# A minibinder against a bacterial amidohydrolase-related protein

We start with a helical minibinder of 94 residues, resting its first two helices and a loop against a bacterial amidohydrolase-related domain-containing protein.

Here is the target: MKPLNKIITIEEHFILKSISQKVAAFNVKENGGTAPNDLVQKELMKIGPASEDMEDVGERRIKFMDESGIDMQVLSYGAGSPQNITDETLAIELCREANDELANLIKLHPTRFAGFATLPAATPSAAGEELNRTVKELGFKGAMLSGTFNGRFFDEPEFLPIFSKAQELNVPVYMHPGFISKNIAAHYYQSNSWPAVAGAMFASAGYGWHLDSGIAIVRLIASGIFDKLPDLKLISGHWGELVPFFLNRLDDQLSKTLKLDRKISDYYKSNIYITPSGLFSEAQLKYVIEELGADKIIYSGDYPYLIDKNTRQFLETAPISQEAKEKIGYQNAEKLLGL

And here is the starting design: GLTPRQMAFLLVMAIGQFMDESEKEDLMELVVFLRKGAEKGDKEALEALRKLAAAKNQEEFDKVVDEYVEKHIGDDDDLTEEDQALLERLRRRR

Modelled complex:
Amino acid sequence: MKPLNKIITIEEHFILKSISQKVAAFNVKENGGTAPNDLVQKELMKIGPASEDMEDVGERRIKFMDESGIDMQVLSYGAGSPQNITDETLAIELCREANDELANLIKLHPTRFAGFATLPAATPSAAGEELNRTVKELGFKGAMLSGTFNGRFFDEPEFLPIFSKAQELNVPVYMHPGFISKNIAAHYYQSNSWPAVAGAMFASAGYGWHLDSGIAIVRLIASGIFDKLPDLKLISGHWGELVPFFLNRLDDQLSKTLKLDRKISDYYKSNIYITPSGLFSEAQLKYVIEELGADKIIYSGDYPYLIDKNTRQFLETAPISQEAKEKIGYQNAEKLLGL
Amino acid sequence: GLTPRQMAFLLVMAIGQFMDESEKEDLMELVVFLRKGAEKGDKEALEALRKLAAAKNQEEFDKVVDEYVEKHIGDDDDLTEEDQALLERLRRRR
């Protein structure tokens, strides 16, 4: 067994307190001063992962990386992102400010950090322009899109400019979970059979938003986007957000009702990269390698929502070939992201 | 078992997902207040937080809130002006 030369991880979160506060203030104003969604984000920032872990893009974060064996984190905005601001001018301004500040923080430690852009979903054309700016001028490696925008999934035609630009720039888009709609959360995950807090976890990290994120990937494939944009690459976290387990069924049933050039699994295998997002399970790793191969897996830890100092050790001791470990640990990331 | 911080996190999410819009802000503020008390060793705050975390629906949640507010409203020596105002708002909405 040989040590890995390096570990590059691609789902690692940060926040900018001033930007998140401006997002929170807008959401309060938009809801007439009785802002449940904004208050949720404000209070979650007080009680979720320690704010120091989320905010630090320097010595504190690097200490964790050194202890965990991580050589580079590709950073993306976490909670309080300006992505979903509905005022187009403010969304553009806050996303640009967030991306500029991240770029400045990366410059202080350029061998340890890279960035995914935060994009203004309210104005997809300007989001494409911001992606272009961040890649060409700031050296960013792609973008992250979380959840939905105002209840709409990103397969809707209005969002095509974002994906068209990503293909033009030869950078991926990370399709990340977000809060699911309130009516789905209440209908699927609330019950008098369990506490409301269990329903909240069920609707989110415990199951529901991963199912929703997998649905978003299947919707993108079904929309025909990969026939229009055959070189577009997407990233799907948490070992593929349940989709890999169901690929044969999607081919047998759903593909027959769609007018696509290829089967759903063909697009998945060619256009989708998968990352563990800190789910360090040998069974999941083996399944995904057997189903999809190692060429499409890129490593990640989901810091600081998960803090696991055994990040390097899990991959180094995994019962897979040294070649697969090197692909997953750094080679696939270097190839996809130009690192 | 869940820590006070973990219970508060899940409670804020549950309130945001499931509770009436008109009450969400005050209920979330109460949860944050109870979490702070529990972390400082206030056993009644911890008990209230645990009861909220066990509540299955709005009715059970409201019972815990009503009981806590009725017991602690007017405890001037232990409450800031803002916390007293919060408890008054919660009582008036009921």
């Amino acid at each position: 067994m040989k040590p890995l030369n390096k570990i590059i991880t691609i789902e690692e979160h940060f926040i900018l307190k001033s930007i998140s506060q401006k997002v929170a203030a807008f959401n309060v104003k938009e809801n007439g001063g009785t802002a449940p969604n904004d208050l949720v984000q404000k209070e979650l920032m007080k009680i979720g992962p320690a704010s120091e872990d989320m905010e630090d893009v320097g010595e504190r974060r690097i200490k964790f990386m050194d202890e965990s064996g991580i050589d580079m984190q590709v950073l993306s905005y976490g909670a309080g992102s300006p992505q979903n601001i509905t005022d187009e001018t403010l969304a553009i301004e806050l996303c640009r400010e967030a991306n500029d500040e991240l770029a400045n923080l990366i410059k202080l430690h350029p061998t340890r950090f890279a960035g995914f852009a935060t994009l203004p979903a309210a104005t997809p054309s300007a989001a494409g322009e911001e992606l272009n700016r961040t890649v060409k001028e700031l050296g960013f490696k792609g973008a992250m899109l979380s959840g939905t925008f105002n209840g709409r999934f990103f397969d809707e035609p209005e969002f095509l400019p974002i994906f068209s630009k990503a293909q033009e720039l030869n950078v991926p888009v990370y399709m990340h979970p977000g809060f699911i709609s309130k009516n789905i959360a209440a209908h699927y995950y609330q019950s008098n059979s369990w506490p409301a807090v269990a329903g909240a976890m069920f609707a989110s990290a415990g199951y529901g938003w991963h199912l929703d994120s997998g649905i978003a990937i299947v919707r993108l494939i079904a929309s025909g986007i990969f026939d229009k944009l055959p070189d577009l690459k997407l990233i799907s976290g948490h070992w593929g957000e349940l989709v890999p387990f169901f690929l044969n069924r999607l081919d047998d049933q759903l593909s027959k009702t769609l007018k696509l050039d290829r089967k759903i699994s063909d697009y998945y295998k060619s256009n989708i990269y998968i990352t563990p997002s800190g789910l360090f399970s040998e069974a999941q790793l083996k399944y995904v390698i057997e189903e999809l191969g190692a060429d499409k897996i890129i490593y990640s830890g989901d810091y600081p929502y998960l803090i696991d100092k055994n990040t390097r050790q899990f991959l180094e001791t995994a019962p897979i070939s040294q070649e697969a470990k090197e692909k997953i640990g750094y080679q696939n990331a270097e190839k996809l992201l130009g690192l | 078992g869940l820590t006070p911080r973990q219970m508060a996190f899940l409670l804020v999410m549950a309130i945001g997902q499931f509770m009436d819009e008109s009450e969400k802000e005050d209920l979330m503020e109460l949860v944050v207040f109870l979490r702070k008390g529990a972390e400082k060793g206030d056993k009644e705050a911890l008990e209230a937080l645990r009861k909220l975390a066990a509540a299955k629906n709005q009715e059970e949640f409201d019972k815990v809130v009503d009981e806590y507010v009725e017991k602690h409203i007017g405890d001037d020596d232990d409450l800031t002006e803002e916390d007293q105002a919060l408890l008054e708002r919660l009582r008036r909405r009921r």

The binder's first helix bridges two largely nonpolar patches. Its Phe9 lies against target Leu44, Ile47 and Gly48, while its Leu10, Leu11 and Ala14 gather around target Val197. The second helix reaches target Pro36 and Glu43, and in the loop, binder Ala55 makes a backbone hydrogen bond with target Ala196.

Nothing here has been assayed; the structures and all effects on binding are a model's predictions. Each mutant is made from the incumbent, the best design so far, and compared with it. All mutations are in the binder.

## Glutamate in place of Leu11, arginine in place of Gln17

With Glu11 and Arg17, predicted affinity falls sharply. The original side chains touch target Val197 and Ala200, respectively, but the mutant cannot be placed reliably, so its contacts are unknown. Burying charges against this nonpolar surface is plausibly costly. We keep the starting design.

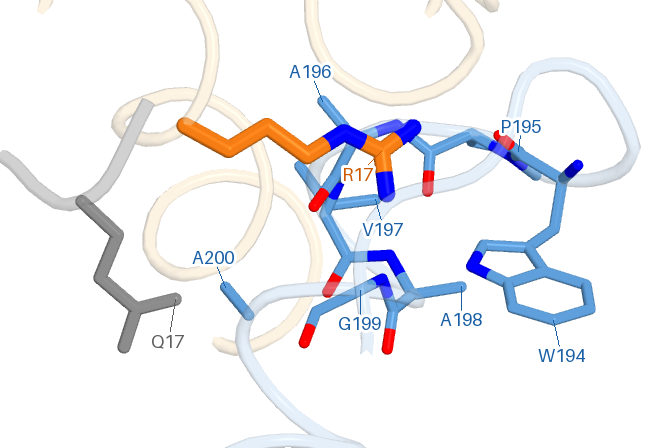
Arginine (orange) in place of Gln17 (gray), overlaid on the starting pose, near target Ala196, Val197 and Ala200 (blue). In every panel, a dashed line is a polar contact in that particular model; the discussion ignores those that don't recur across predictions.

## Methionine in place of Gln17, asparagine in place of Ala53

This pair is predicted to improve binding. Where glutamine touches only target Ala200, Met17 also reaches Phe179 and Ala203, surroundings that should suit a flexible, nonpolar chain. In the third helix, Asn53 settles against target Val197, which alanine only grazes. Either could contribute, and both go forward in the new incumbent.

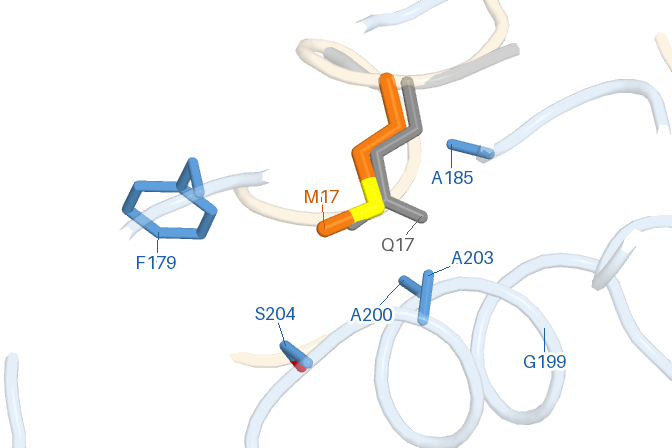
Methionine in place of Gln17, with target Phe179, Ala200 and Ala203.

## Tryptophan in place of Val12, histidine in place of Met13

Together, Trp12 and His13 are expected to hurt. On the first helix, position 12 trades target Ile47 for Leu44, and position 13 trades target Ala200 for Phe179. A bulky ring beside a polar one may fit this surface less comfortably. The incumbent stays.

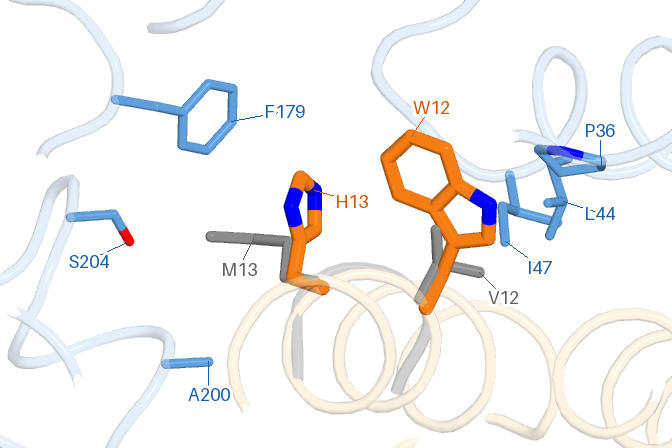
Tryptophan in place of Val12 and histidine in place of Met13, with target Leu44, Ile47, Phe179 and Ala200.

## Phenylalanine in place of Asn53, tyrosine in place of Ala54

Predicted affinity decreases with these two rings in the third helix. Phe53 meets target Val197 as asparagine does, and Tyr54, like alanine, only brushes target Pro195. The extra bulk finds no new partner, though the contacts do not explain an actual loss. Neither mutation is kept.

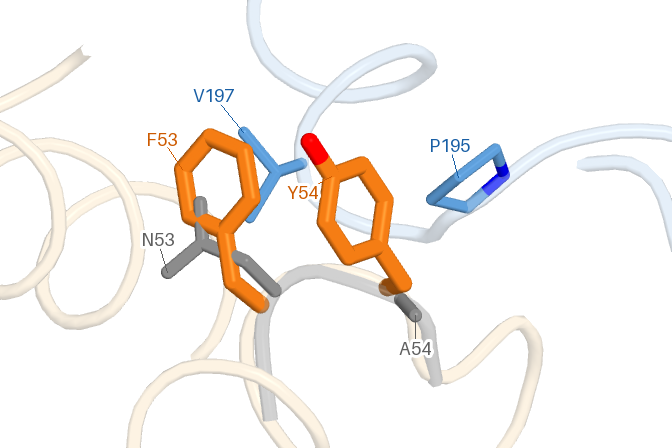
Phenylalanine in place of Asn53 and tyrosine in place of Ala54, with target Pro195 and Val197.

## Isoleucine in place of Phe18, asparagine in place of Lys56

This mutant is predicted to impair binding. Phe18 spreads over a target patch including Ala185, Ala186, Gln190 and Ala200, of which isoleucine retains only Gln190. Binder Met17 also loses target Phe179. In the loop, Asn56 adds a hydrogen bond to the backbone of target Asn192, apparently too little to repay the lost packing. We stay with the incumbent.

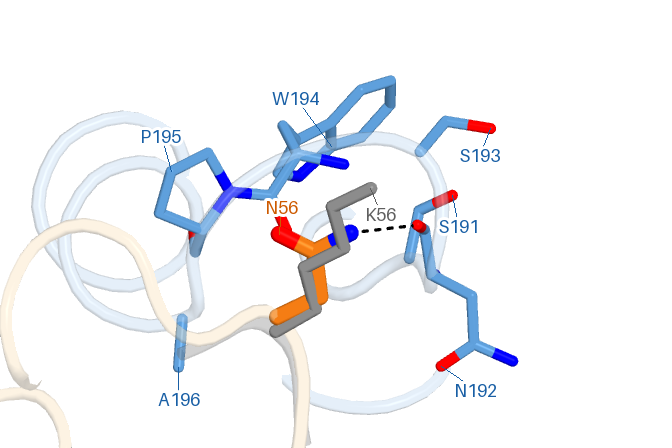
Asparagine in place of Lys56, with target Asn192 and Trp194.

## Serine in place of Arg5, leucine in place of Asn53

Ser5 and Leu53 leave predicted affinity about the same. In this incumbent, Arg5 only skims target Lys46 and Ile47, so serine, still grazing Ile47, may have little to lose. Leu53 simply takes over asparagine's contact with target Val197. Neither goes forward.

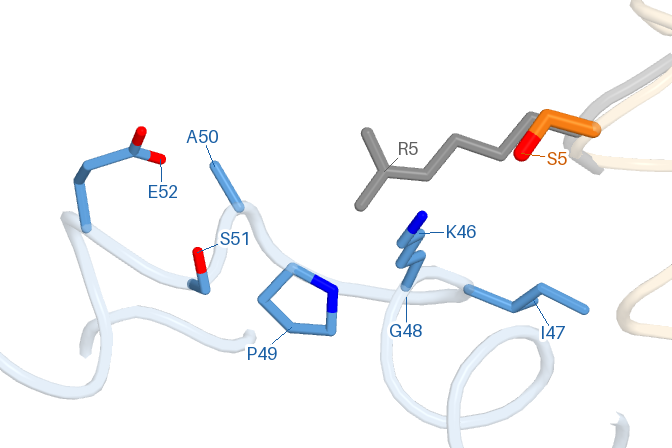
Serine in place of Arg5, with target Lys46 and Ile47.

## Methionine in place of Glu25, leucine in place of Lys56

These mutations are expected to make little difference to binding. On the second helix, Met25 exchanges glutamate's hydrogen bonds to target Thr34 for nonpolar contact with Pro36. Leu56 keeps target Asn192 and Trp194 and adds Pro195, but the first helix loses contacts with target Ala196 and Ala200. Gains and losses may cancel, and the incumbent stands.

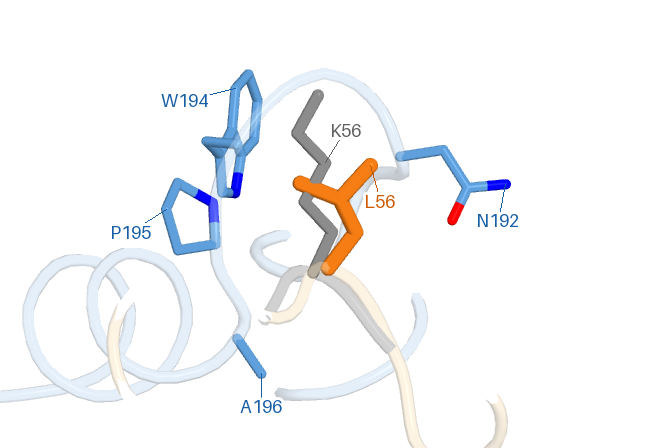
Leucine in place of Lys56, with target Asn192, Trp194 and Pro195.

## Tyrosine in place of Phe18, phenylalanine in place of Ala55

Tyr18 with Phe55 is predicted to diminish binding. The tyrosine loses target Ala185 and Ala186, perhaps because its hydroxyl is awkward to accommodate. Phe55 preserves the backbone hydrogen bond and leans on target Ala196, but nearby binder Asn57 loses its hydrogen bond to target Asn192. Either mutation could be responsible, and we drop both.

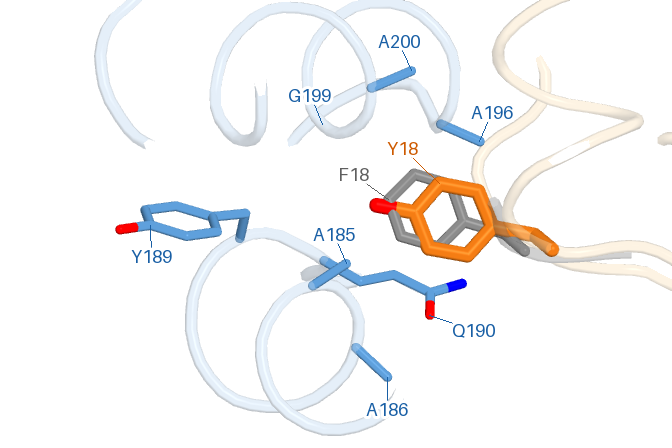
Tyrosine in place of Phe18, with target Ala185, Ala186 and Gln190.

## Tyrosine in place of Leu11, isoleucine in place of Val32

Here predicted affinity falls steeply. Yet Tyr11 still touches target Val197, and Ile32, on the second helix, adds target Val40 to Glu43 and Leu44. The contacts offer no clear reason, although the larger side chains might strain the fit. The incumbent is unchanged.

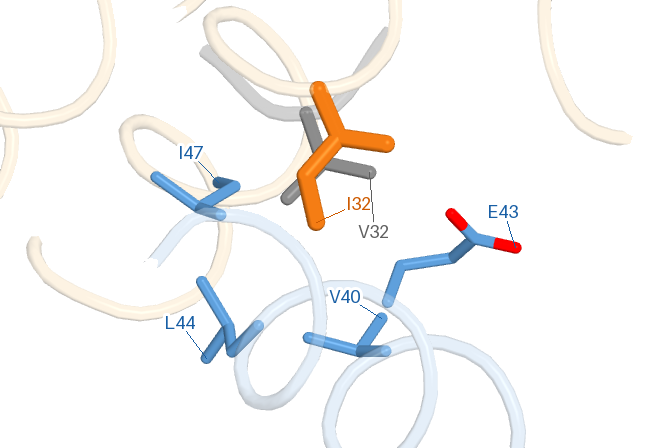
Isoleucine in place of Val32, with target Val40, Glu43 and Leu44.

## Tyrosine in place of Ala14, methionine in place of Lys56

This combination is predicted to boost binding. Tyr14 keeps alanine's contacts with target Ala196 and Val197 and extends to Ala200. Met56 lies along the target loop from Asn192 through Pro195, where lysine meets only Asn192 and Trp194. Binder Phe18 gives up target Ala196 and Gly199, but the broader coverage seems to outweigh that. This mutant becomes the incumbent.

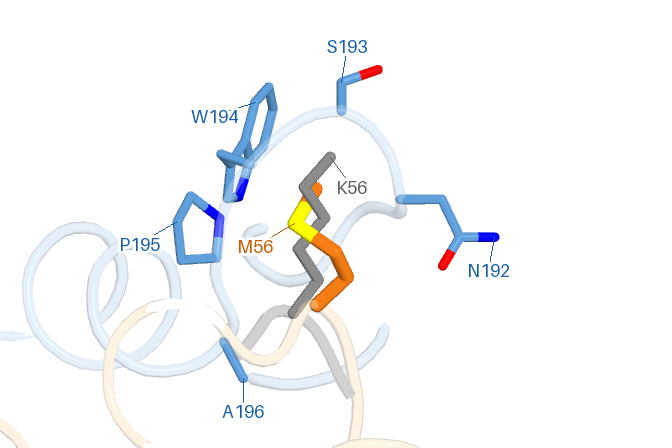
Methionine in place of Lys56, with target Asn192, Ser193, Trp194 and Pro195.

## Leucine in place of Phe18, methionine in place of Glu25

With Leu18 and Met25, predicted affinity rises. Leucine holds target Ala185, Ala186 and Gln190, releasing only Ala200, which binder Tyr14 and Met17 already cover. Met25 gives up a hydrogen bond to target Thr34 and lies against nonpolar Val28 and Pro36 of the target. We have seen Met25 in a neutral pair, so its value may depend on context. Both mutations join the incumbent.

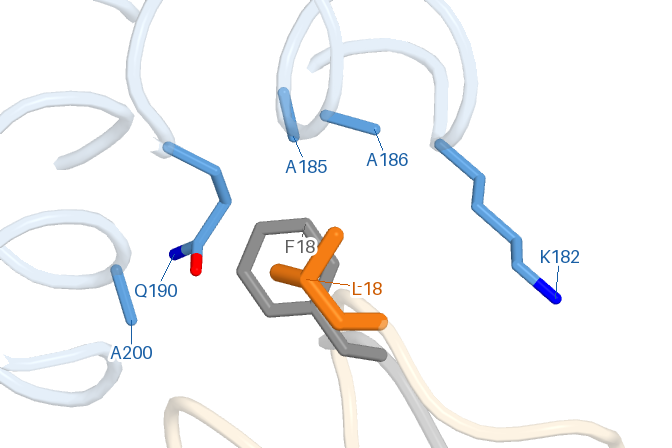
Leucine in place of Phe18, with target Ala185, Ala186 and Gln190.

## Alanine in place of Leu11, lysine in place of Leu18

This pair is expected to hurt badly. Ala11 scarcely reaches target Val197, and Lys18 finds no stable partner, so both leucines' packing is gone. Target Lys182 also loses its salt bridge with binder Asp20 and now sits near binder Lys24, which probably adds repulsion. We keep the leucines.

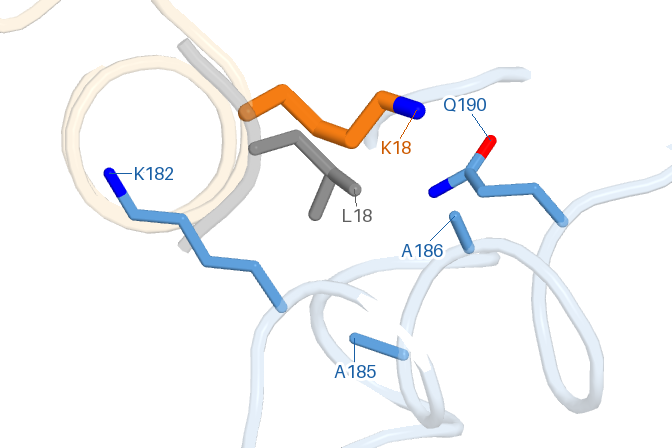
Lysine in place of Leu18, with target Lys182, Ala185, Ala186 and Gln190.

## Methionine in place of Phe9, arginine in place of Leu18

Met9 and Arg18 are predicted to impair binding severely. Phenylalanine covers target Ile47, Gly48 and Pro49, whereas methionine holds only Ile47. Arg18 leaves leucine's patch and merely brushes target Lys182, another positive charge. The first helix appears to lose its grip on both patches, and the incumbent remains.

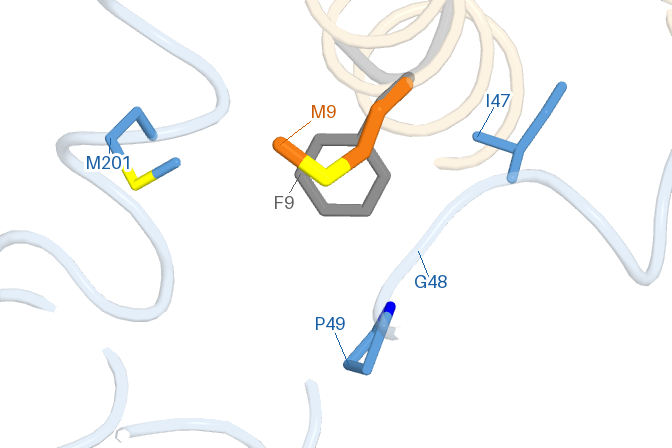
Methionine in place of Phe9, with target Ile47, Gly48 and Pro49.

## Glutamine in place of Leu11, aspartate in place of Glu29

Predicted affinity decreases for this mutant. Asp29, on the second helix, keeps glutamate's contact with target Val40, but polar Gln11 draws away from target Val197. Binder Arg5 also loses the hydrogen bonds it now makes to the backbone of target Lys46 and Gly48. That suggests a loosened first helix, and we keep neither mutation.

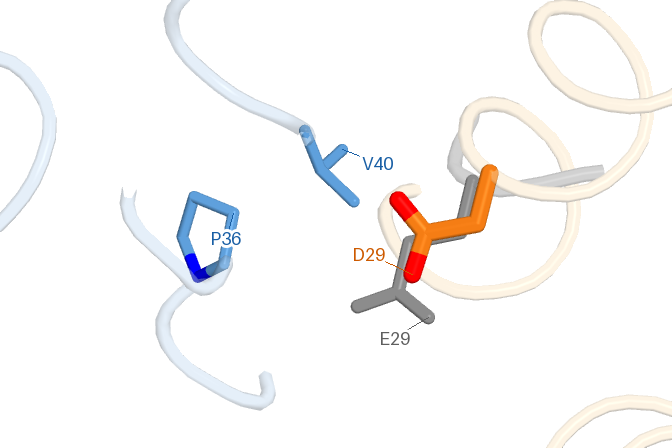
Aspartate in place of Glu29, with target Pro36 and Val40.

## Serine in place of Leu18, leucine in place of Met56

These two are predicted to diminish binding. Small, polar Ser18 makes no lasting contact with the target. Leu56 touches target Asn192 instead of the stretch from Ser193 to Pro195 that methionine covers. Lost packing at either site could account for the result, so the incumbent holds.

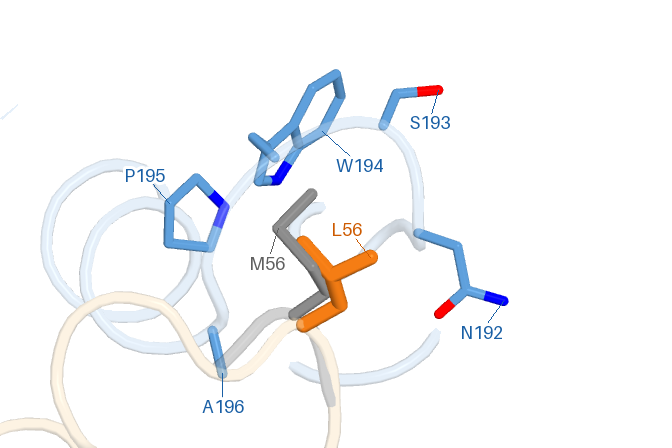
Leucine in place of Met56, with the target loop from Asn192 to Pro195.

## Phenylalanine in place of Leu10, glutamine in place of Ala54

With Phe10 and Gln54, predicted affinity hardly moves. The ring meets target Val197 and Met201 just as leucine does, and position 54 remains at the fringe of target Pro195. Position 10 seems to tolerate a larger nonpolar group, but the pair is not adopted.

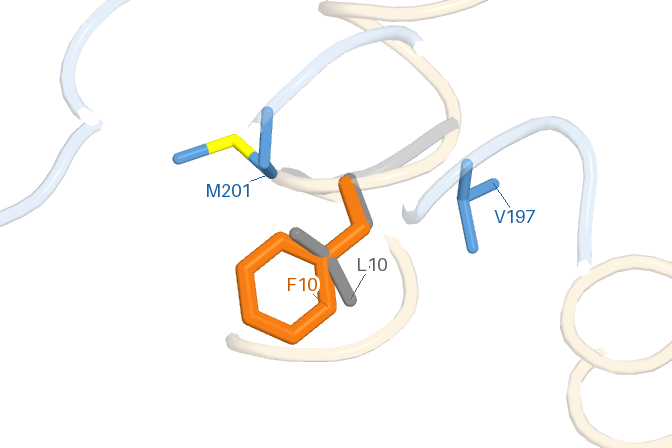
Phenylalanine in place of Leu10, with target Val197 and Met201.

## Phenylalanine in place of Met13, isoleucine in place of Val32

This mutant is expected to hurt binding. Phe13 adds target Ser204 and Trp209 to Phe179 and Met201, while Ile32 keeps valine's partners. Elsewhere, binder Leu10 loses target Met201, and hydrogen bonds break from binder Arg5 to target Gly48 and from binder Glu82 to target Asn37. The added bulk may unsettle the wider interface. We retain the incumbent.

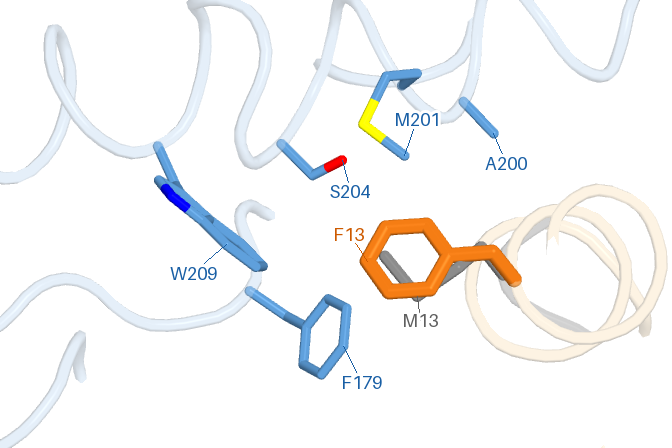
Phenylalanine in place of Met13, with target Phe179, Met201, Ser204 and Trp209.

## What this target wants from a binder

The best design overall is the mutant that brings in Leu18 and Met25, on top of Tyr14, Met17, Asn53 and Met56. Its predicted affinity is far above that of the start, and its interface is modelled with confidence.

Its sequence is: GLTPRQMAFLLVMYIGMLMDESEKMDLMELVVFLRKGAEKGDKEALEALRKLNAAMNQEEFDKVVDEYVEKHIGDDDDLTEEDQALLERLRRRR

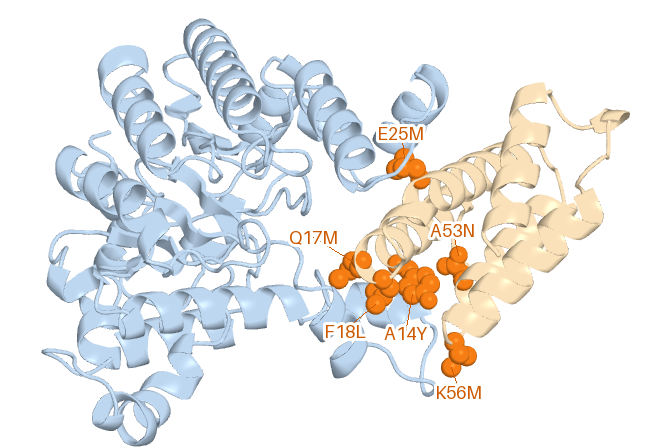
The final complex, with the target pale blue, the binder pale orange and side chains that differ from the start as orange spheres.

Because the mutations come in pairs, what we conclude about single positions is inference. The predictions favor a broad nonpolar face on the binder's first helix: an aromatic ring at 9 over target Ile47 to Pro49, leucine or phenylalanine at 10, and leucine at 11 against target Val197. They also favor flexible methionines at 13 and 17 beside target Phe179, tyrosine at 14 reaching target Ala200, and leucine at 18 on target Ala185 and Ala186.

Around that core, they favor methionine at 25 against target Val28 and Pro36, valine at 32, and methionine at 56 along target Trp194. Polar links complete the modelled interface, with binder Arg5, Asp20 and Arg35 pairing with target Glu52, Lys182 and Glu43, respectively, and binder Ala55 and Asn57 anchoring the loop through hydrogen bonds.

What should we avoid? Every mutant that replaces Leu11 is predicted to lose affinity, as is every one with a positive charge, serine, isoleucine or tyrosine at 18. Rings at 12 or 13, isoleucine at 32 and extra bulk at 54 or 55 bring no predicted benefit in the pairs tried. The predictions favor nonpolar side chains that fit their own patch while leaving the wider interface largely intact.